Side-chain swaps in a nanobody against a YhcH/YjgK/YiaL family protein

Target, a YhcH/YjgK/YiaL family protein from Bacteroidota: MVIDKIENYRLYSKLTKRLAKGFEFITETDLVTIESGKHQIDNDDVFAIVQEYDTKEEKDCVLEGHHKYIDIQYVIQGVELMGFTPLTNQLVVEENLEKDYTFYNGETSMLRVEEGMFTIFFPEDLHRPSVKAGEISKVKKVVVKVKI

Starting nanobody: EVQLVESGGGLVQPGGSLRLSCAASGRTLSHYSFAWFRQAPGQEREFVAGISWSDGDTLYADSVRGRFTNSRDNSKNTLYLQMNSLRAEDTAVYYCAAAPPSPFDPAVIELFVDYWGQGTLVTVSS

Folding the sequences together gives this model.
Amino acid sequence: MVIDKIENYRLYSKLTKRLAKGFEFITETDLVTIESGKHQIDNDDVFAIVQEYDTKEEKDCVLEGHHKYIDIQYVIQGVELMGFTPLTNQLVVEENLEKDYTFYNGETSMLRVEEGMFTIFFPEDLHRPSVKAGEISKVKKVVVKVKI
Amino acid sequence: EVQLVESGGGLVQPGGSLRLSCAASGRTLSHYSFAWFRQAPGQEREFVAGISWSDGDTLYADSVRGRFTNSRDNSKNTLYLQMNSLRAEDTAVYYCAAAPPSPFDPAVIELFVDYWGQGTLVTVSS
């Protein structure tokens, strides 16, 4: 798992070519004005989901993992907490392998992710995004899905 | 698995009202967000309204905000879409859908719908 400010992205964009494409999208796109929804970067290998939402109470947010894709989650506007825990022996609550999500029960450590910061979640990085940081507030975020 | 059955569609005059229902059944409905989508002839399916089962939070497309009200009745496992001030542009087949509960965002809901209902036709015509 990675949490860092966008200015340090070059440390991580060198890990794979597909991660590099993800960070290129984040750094070269006008994200403030980008439309919500799916944006293709490299077919199904690299794509972005632009999201706008209100944060929620932790109990109303899911703990999830992905088998096929790495997440780069970049906060464009606002702030949220993201719960994190490594995959060990957590119970599976729900799974959709076609959509590449699995939900778990488990305790997490909370990460404060502010505007201009990103996280990277690998397949064994369970995460609970969209948790309120103090008050419920609006967040604009891009999630770049990077195929393994 | 979740099963969804819509009802309440019909013919209504412009400015009129309808109430759609979606009967939900299955395991653990609290693990889902629910949404209404619609599809007019020759158009792509579009998000209309969403509701979180766990906390009752709601979302609306800009085209229906202020006219439609999404709600739920946990005792009957039923979702409702109250549609007021109907316009000809609201004519479509309306679908109930279930998706992961977070993040609660139209783009995420649309991408990750797990279950669809059969649809109910709403016709707004003078």
């Amino acid at each position: 798992m990675v949490i860092d400010k966008i200015e340090n992205y070059r440390l991580y964009s060198k890990l794979t070519k597909r991660l590099a494409k993800g960070f290129e999208f984040i750094t070269e796109t006008d994200l403030v004005t980008i439309e919500s929804g799916k944006h293709q970067i490299d077919n199904d290998d690299v794509f972005a989901i632009v999201q706008e939402y209100d944060t929620k109470e932790e109990k109303d947010c899911v703990l999830e993992g992905h088998h096929k894709y790495i997440d780069i989650q970049y906060v464009i506007q606002g702030v949220e907490l993201m719960g994190f825990t490594p995959l060990t022996n957590q119970l599976v609550v729900e799974e959709n392998l076609e959509k590449d999500y699995t939900f778990y029960n488990g305790e997490t450590s909370m990460l404060r992710v502010e505007e201009g910061m990103f996280t990277i979640f690998f397949p064994e990085d369970l995460h609970r995004p969209s948790v309120k940081a103090g008050e419920i507030s609006k967040v604009k975020k891009v999630v770049v899905k990077v195929k393994i | 698995e979740v099963q969804l059955v819509e009802s309440g569609g019909g013919l209504v005059q412009p400015g009129g009202s309808l109430r759609l229902s979606c009967a939900a059944s299955g395991r653990t409905l609290s693990h889902y967000s629910f949404a209404w989508f619609r599809q007019a002839p020759g158009q792509e399916r579009e998000f209309v309204a969403g509701i979180s089962w766990s906390d009752g939070d709601t979302l609306y497309a800009d085209s229906v905000r202020g006219r439609f009200t999404n709600s739920r009745d946990n005792s009957k496992n039923t979702l409702y879409l109250q549609m007021n001030s109907l316009r000809a542009e609201d004519t479509a087949v309306y679908y109930c859908a279930a998706a992961p509960p977070s993040p609660f965002d139209p783009a995420v809901i649309e991408l990750f719908v797990d279950y669809w209902g059969q649809g109910t036709l709403v016709t707004v015509s003078s």

The site lay mostly on target strands. The binder's CDR3 covered target Ile49, Tyr101 and Phe103, CDR1 reached target Glu94, and CDR2 faced target Lys56 and Asp60. Numbering is sequential along each chain, not an antibody scheme. All structures and outcomes were computed, not measured. Each step began from the best design so far, the parent.

Step 1 combined Tyr32Leu, Pro103Arg, Phe104Val and Tyr115Lys, and the binder was predicted to bind much less strongly. In CDR3, Arg103 traded proline's packing against target Tyr53 for a salt bridge to target Glu64, while the smaller Val104 let go of target Lys56. In CDR1, Leu32 had no hydroxyl to keep the hydrogen bond to target Glu94. These losses may have outweighed the new charge pair.

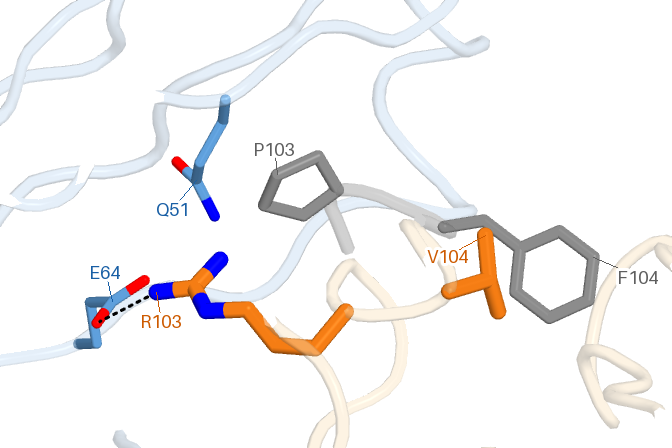
Pro103Arg and Phe104Val near target Gln51 and Glu64, with the old binder laid onto the new pose, old side chains gray, new ones orange and target residues blue. Dashes in these pictures mark polar contacts in a single prediction; the text goes by what most predictions agree on, which may be fewer bonds.

In step 2's Asp55Asn and Leu111Asp variant, the modelled interaction was greatly weakened. In the parent, Asp55 in CDR2 had formed a salt bridge with target Lys56, and Leu111 in CDR3 had rested against target Lys38 and Ile49. The variant could not be placed reliably, leaving the cause unresolved.

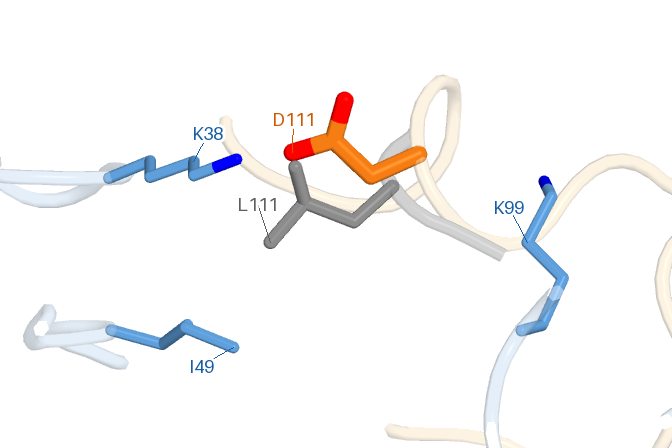
Leu111Asp with target Lys38, Ile49 and Lys99.

Step 3 made Ser54Arg, Ser102Val, Leu111Glu and Tyr115Phe, giving what was expected to be a far poorer binder than the parent. Binder Ser54 had hydrogen-bonded to target Asp60, and binder Ser102 to the backbone of target Val62. Both small polar side chains were replaced, but no trustworthy pose emerged to show which swap mattered.

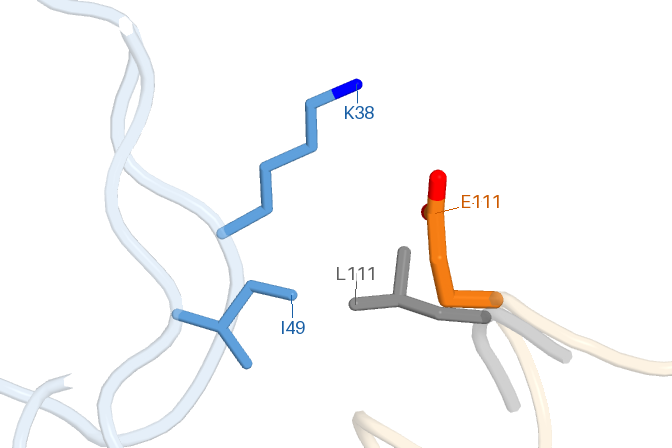
Leu111Glu with target Lys38 and Ile49.

With Ser54Arg and Asp55His in step 4, predicted affinity decreased sharply. These CDR2 swaps put larger side chains where the parent had bonded to target Asp60 and Lys56. Arginine might seem a natural partner for aspartate, but the complex was too uncertain to interpret. The starting design remained the parent.

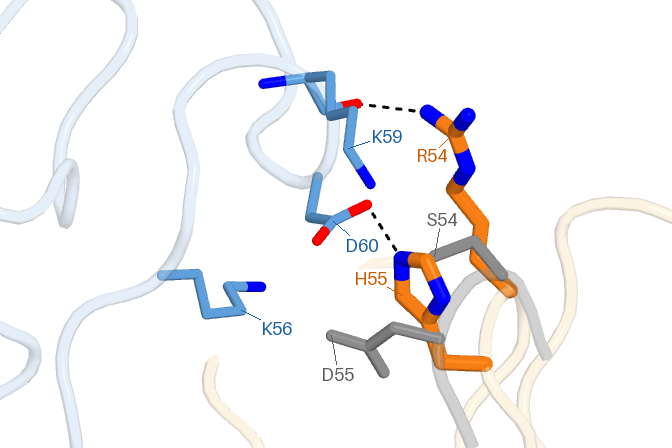
Asp55His and Ser54Arg with target Lys56, Lys59 and Asp60.

When His31Tyr and Ser54Lys were introduced in step 5, computed binding improved. In CDR1, His31 had only grazed target Val93, whereas Tyr31 lay against target Val62, Val93 and Phe103 and hydrogen-bonded to target Asn105. Binder Lys54 exchanged serine's bond to target Asp60 for one to the backbone of target Lys59. A larger ring with a hydroxyl tip plausibly suited this nonpolar patch and its polar rim, although neither swap was tested alone. Both were carried forward.

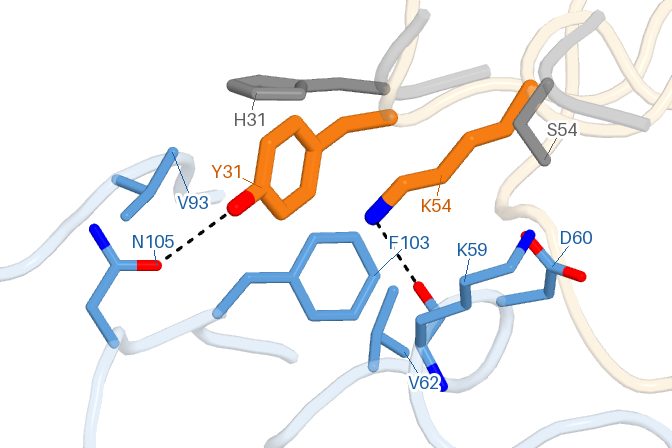
His31Tyr and Ser54Lys with target Lys59, Asp60, Val62, Val93, Phe103 and Asn105.

Edited by Thr28Ser, Lys54Leu, Asp57Ala and Asp114Gly in step 6, the binder was predicted to bind about as strongly as before. Binder Ala57 lost the salt bridge to target Lys56, and Gly114 in CDR3 lost hydrogen bonds to target Asn96 and Tyr101. New contacts, including binder Leu54 against target Asp60, may have compensated, or the two acids may have contributed little. The parent was retained.

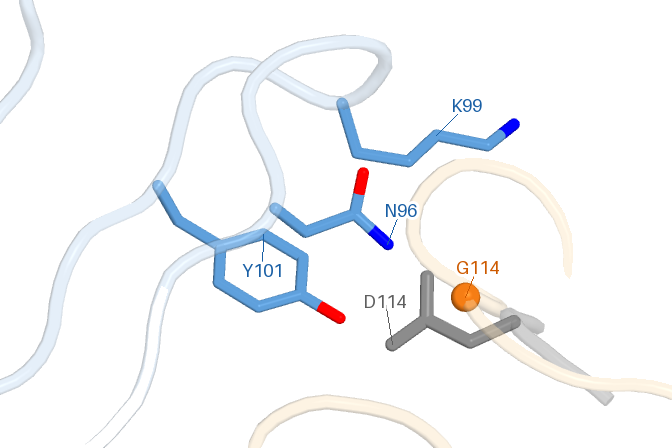
Asp114Gly with target Asn96, Lys99 and Tyr101.

In step 7's Ala107Asn variant, the modelled interaction was strengthened. This CDR3 position sat against Ser36 in a target loop both before and after, so local contacts did not explain the gain. Farther away, binder Arg27 gained a salt bridge to target Glu94 as binder Thr28 lost its bond there, and binder Tyr32 hydrogen-bonded to target Tyr101. As the only swap, Ala107Asn earned the credit and entered the parent.

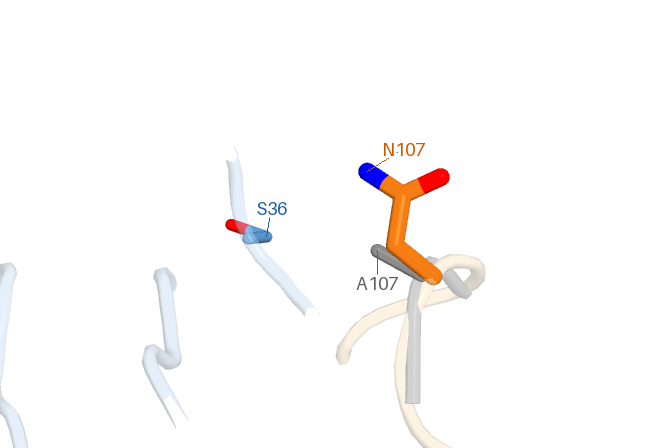
Ala107Asn with target Ser36.

Step 8 repeated Asp55Asn and Leu111Asp on the updated parent, and the prediction was again a far poorer binder. Binder Asp55 had paired with target Lys56 while lying near the like-charged target Asp60, and binder Leu111 had leaned on target Lys38. With no dependable placement for the variant, the swaps' effects could not be separated.

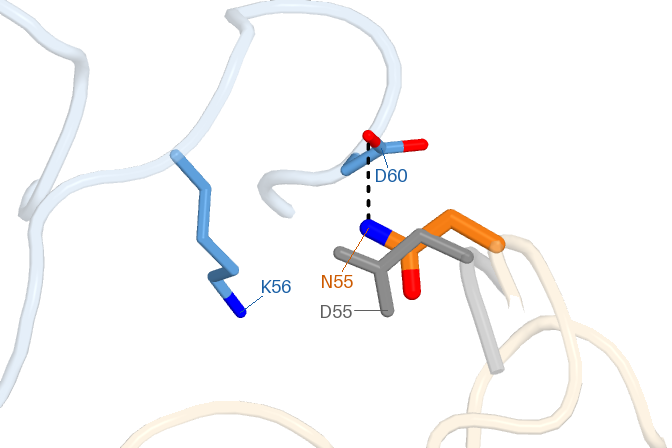
Asp55Asn with target Lys56 and Asp60.

With Ser52Pro, Lys54Met, Pro103Val and Asp105Leu in step 9, computed affinity fell steeply. Asp105 in CDR3 had hydrogen-bonded to target Ser36 and the backbone of target Glu52, which a leucine side chain cannot do. Adding a proline to CDR2 and removing one from CDR3 could also have reshaped the loops. Both ideas remained conjecture without a reliable pose.

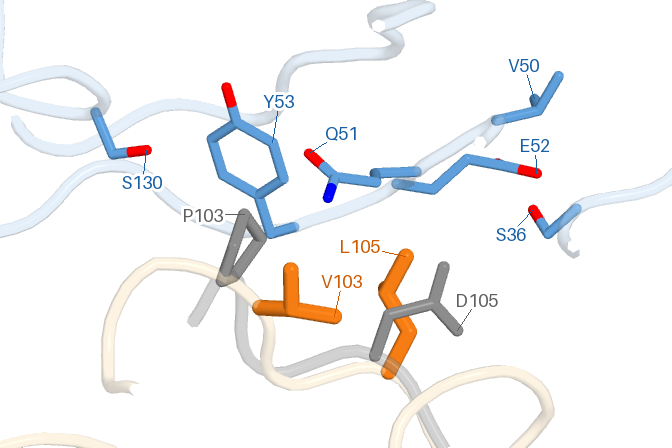
Asp105Leu and Pro103Val with target Ser36, Gln51, Glu52 and Tyr53.

When Tyr32Lys and Leu111Pro were introduced in step 10, predicted binding was severely weakened. Binder Lys32 formed a salt bridge with target Glu94, replacing tyrosine's hydrogen bonds to target Glu94 and Tyr101, while binder Arg27 lost its own bridge. Binder Pro111 gave up packing against target Lys38, though its backbone bonded to target Lys99. The lost ring, a more constrained CDR3, or both could have been responsible.

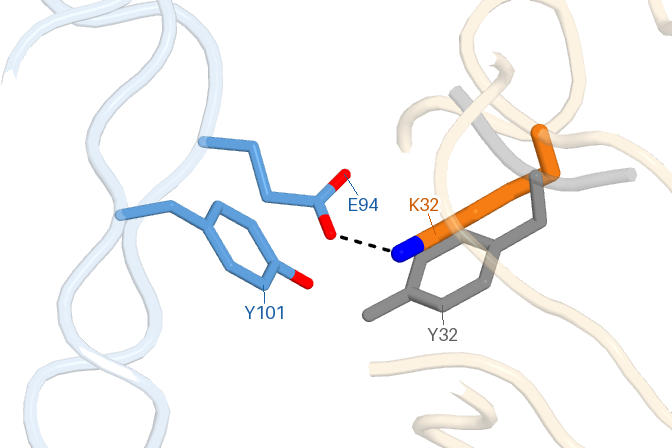
Tyr32Lys with target Glu94 and Tyr101.

Edited by Lys54Ser, Asp55Asn, Pro103Leu and Asp114Ala in step 11, the binder was expected to bind more strongly. Binder Ser54 regained its hydrogen bond to target Asp60, and the neutral Asn55 next to it stayed against that acid while giving up the bridge to target Lys56. Relief of charge repulsion may have helped. In CDR3, Leu103 only brushed target Gln51 and Ala114 lost the bonds to target Asn96 and Tyr101, so those contacts appeared dispensable here. All four swaps passed into the parent.

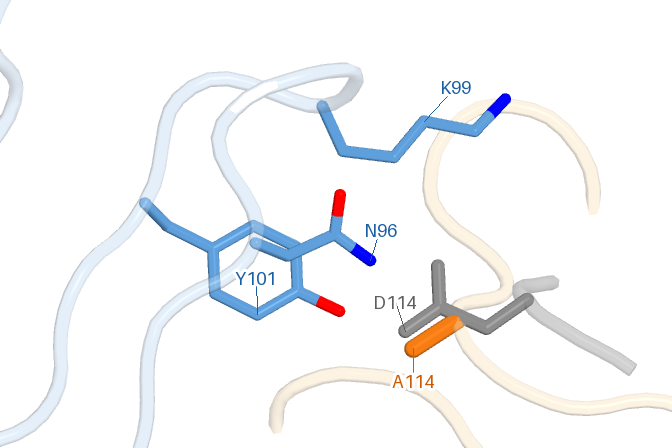
Asp114Ala with target Asn96, Lys99 and Tyr101.

In step 12's Ser54Tyr, Pro100Tyr, Asp105Leu and Phe112Met variant, the computed interaction was greatly weakened. Both tyrosines found new contacts, with binder Tyr100 hydrogen-bonding to target Glu64. However, binder Leu105 lost the bonds to target Ser36 and Glu52, and binder Met112 did not hold phenylalanine's place on target Ile49. The added aromatic surface apparently could not make up for these CDR3 losses.

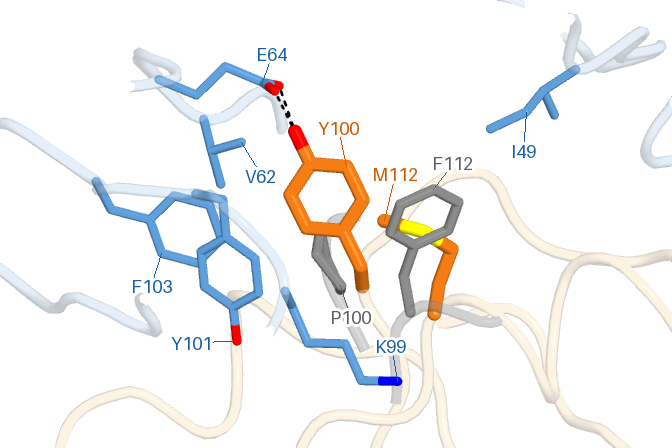
Pro100Tyr and Phe112Met with target Ile49, Val62, Glu64, Tyr101 and Phe103.

Step 13 made Tyr32Phe and Leu111Arg, a far poorer binder than the parent by prediction. Binder Phe32 kept its packing against target Glu94 and Phe103 but, lacking a hydroxyl, lost the hydrogen bond to that glutamate. Binder Arg111 brought positive charge close to target Lys38, and binder Asp105 and Asn107 lost their bonds to target Ser36. Either the missing hydroxyl or the repulsion could have driven the decline.

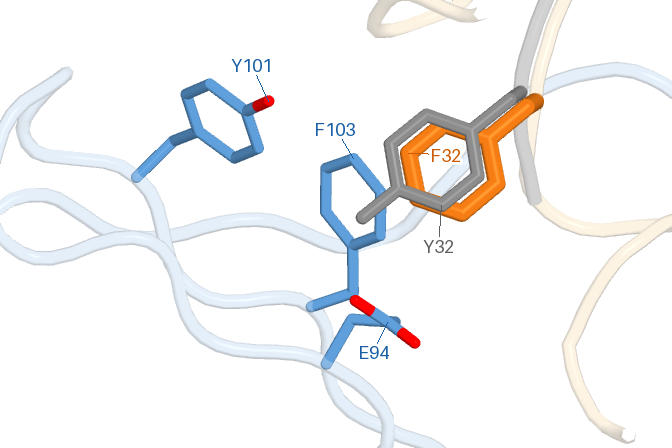
Tyr32Phe with target Glu94, Tyr101 and Phe103.

With Pro101Ala and Leu111Asp in step 14, predicted affinity increased. Ala101 in CDR3 stayed against target Val62 but lost a backbone bond to target Lys56. Binder Asp111 lay against target Lys38, a plausible charge match, although no salt bridge appeared. Elsewhere, binder Tyr32 engaged target Tyr101 and binder Phe112 reached target Phe47. Both swaps were kept, so the parent now held Asn55 and Asp111, the pair that had fared so badly in steps 2 and 8. Their effect evidently depended on the surrounding sequence.

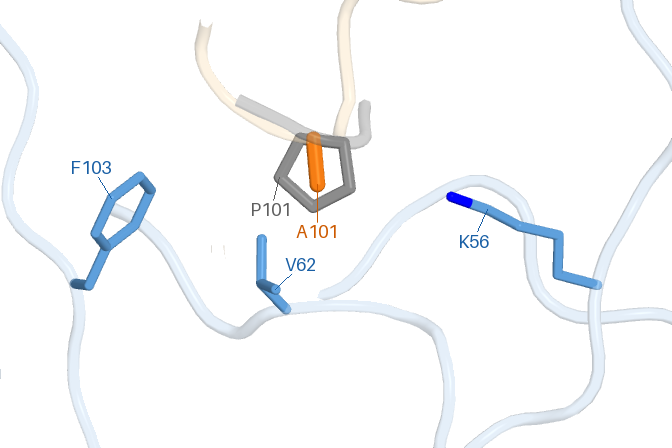
Pro101Ala with target Lys56, Val62 and Phe103.

When Ser54Asn was introduced in step 15, modelled binding was left essentially unchanged. Binder Asn54 still sat against target Asp60 and now hydrogen-bonded to its backbone, suggesting that either small polar residue could serve. The parent kept serine.

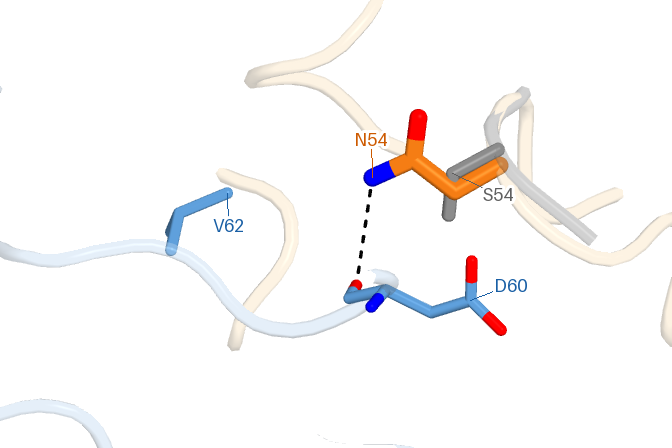
Ser54Asn with target Asp60 and Val62.

The best design came from step 14 and was predicted to bind far better than the start. It carried His31Tyr, Asp55Asn, Pro101Ala, Pro103Leu, Ala107Asn, Leu111Asp and Asp114Ala.

Final nanobody: EVQLVESGGGLVQPGGSLRLSCAASGRTLSYYSFAWFRQAPGQEREFVAGISWSNGDTLYADSVRGRFTNSRDNSKNTLYLQMNSLRAEDTAVYYCAAAPASLFDPNVIEDFVAYWGQGTLVTVSS

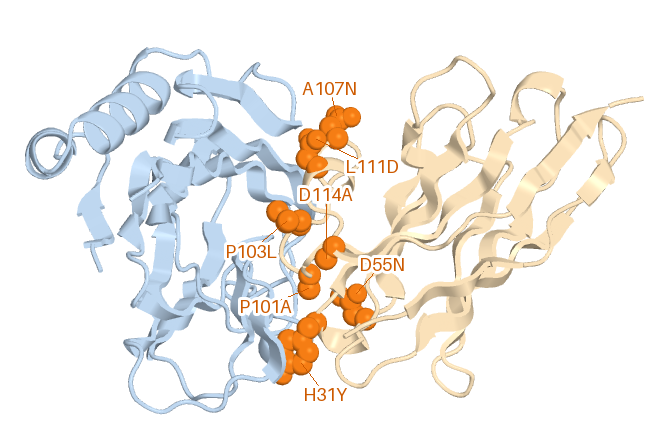
The whole final complex, with the target pale blue, the binder pale orange and side chains that differ from the start as orange spheres.

Against this target, the predictions favored tyrosines at binder positions 31 and 32, with rings covering the patch around target Phe103 and hydrogen bonds reaching target Asn105, Glu94 and Tyr101. In CDR2, the favored arrangement was neutral and polar beside target Asp60, with serine or asparagine at 54 and asparagine at 55, although lysine at 54 also appeared in an improved design.

In CDR3, they favored Asp105 and Asn107 as hydrogen-bonding partners for target Ser36, nonpolar Val108 and Phe112 over target Ile49, and Pro100 against target Tyr101 and Phe103. Alanine sufficed at binder positions 101 and 114. Binder position 111, beside target Lys38, accepted leucine or, in the later background, aspartate.

The predictions argued against replacing binder Tyr32, putting leucine at binder position 105, or setting arginine beside target Lys38, though each warning came from combined swaps. Adding a salt bridge did not guarantee better predicted binding, and swaps rejected in one parent could be worth retesting in another.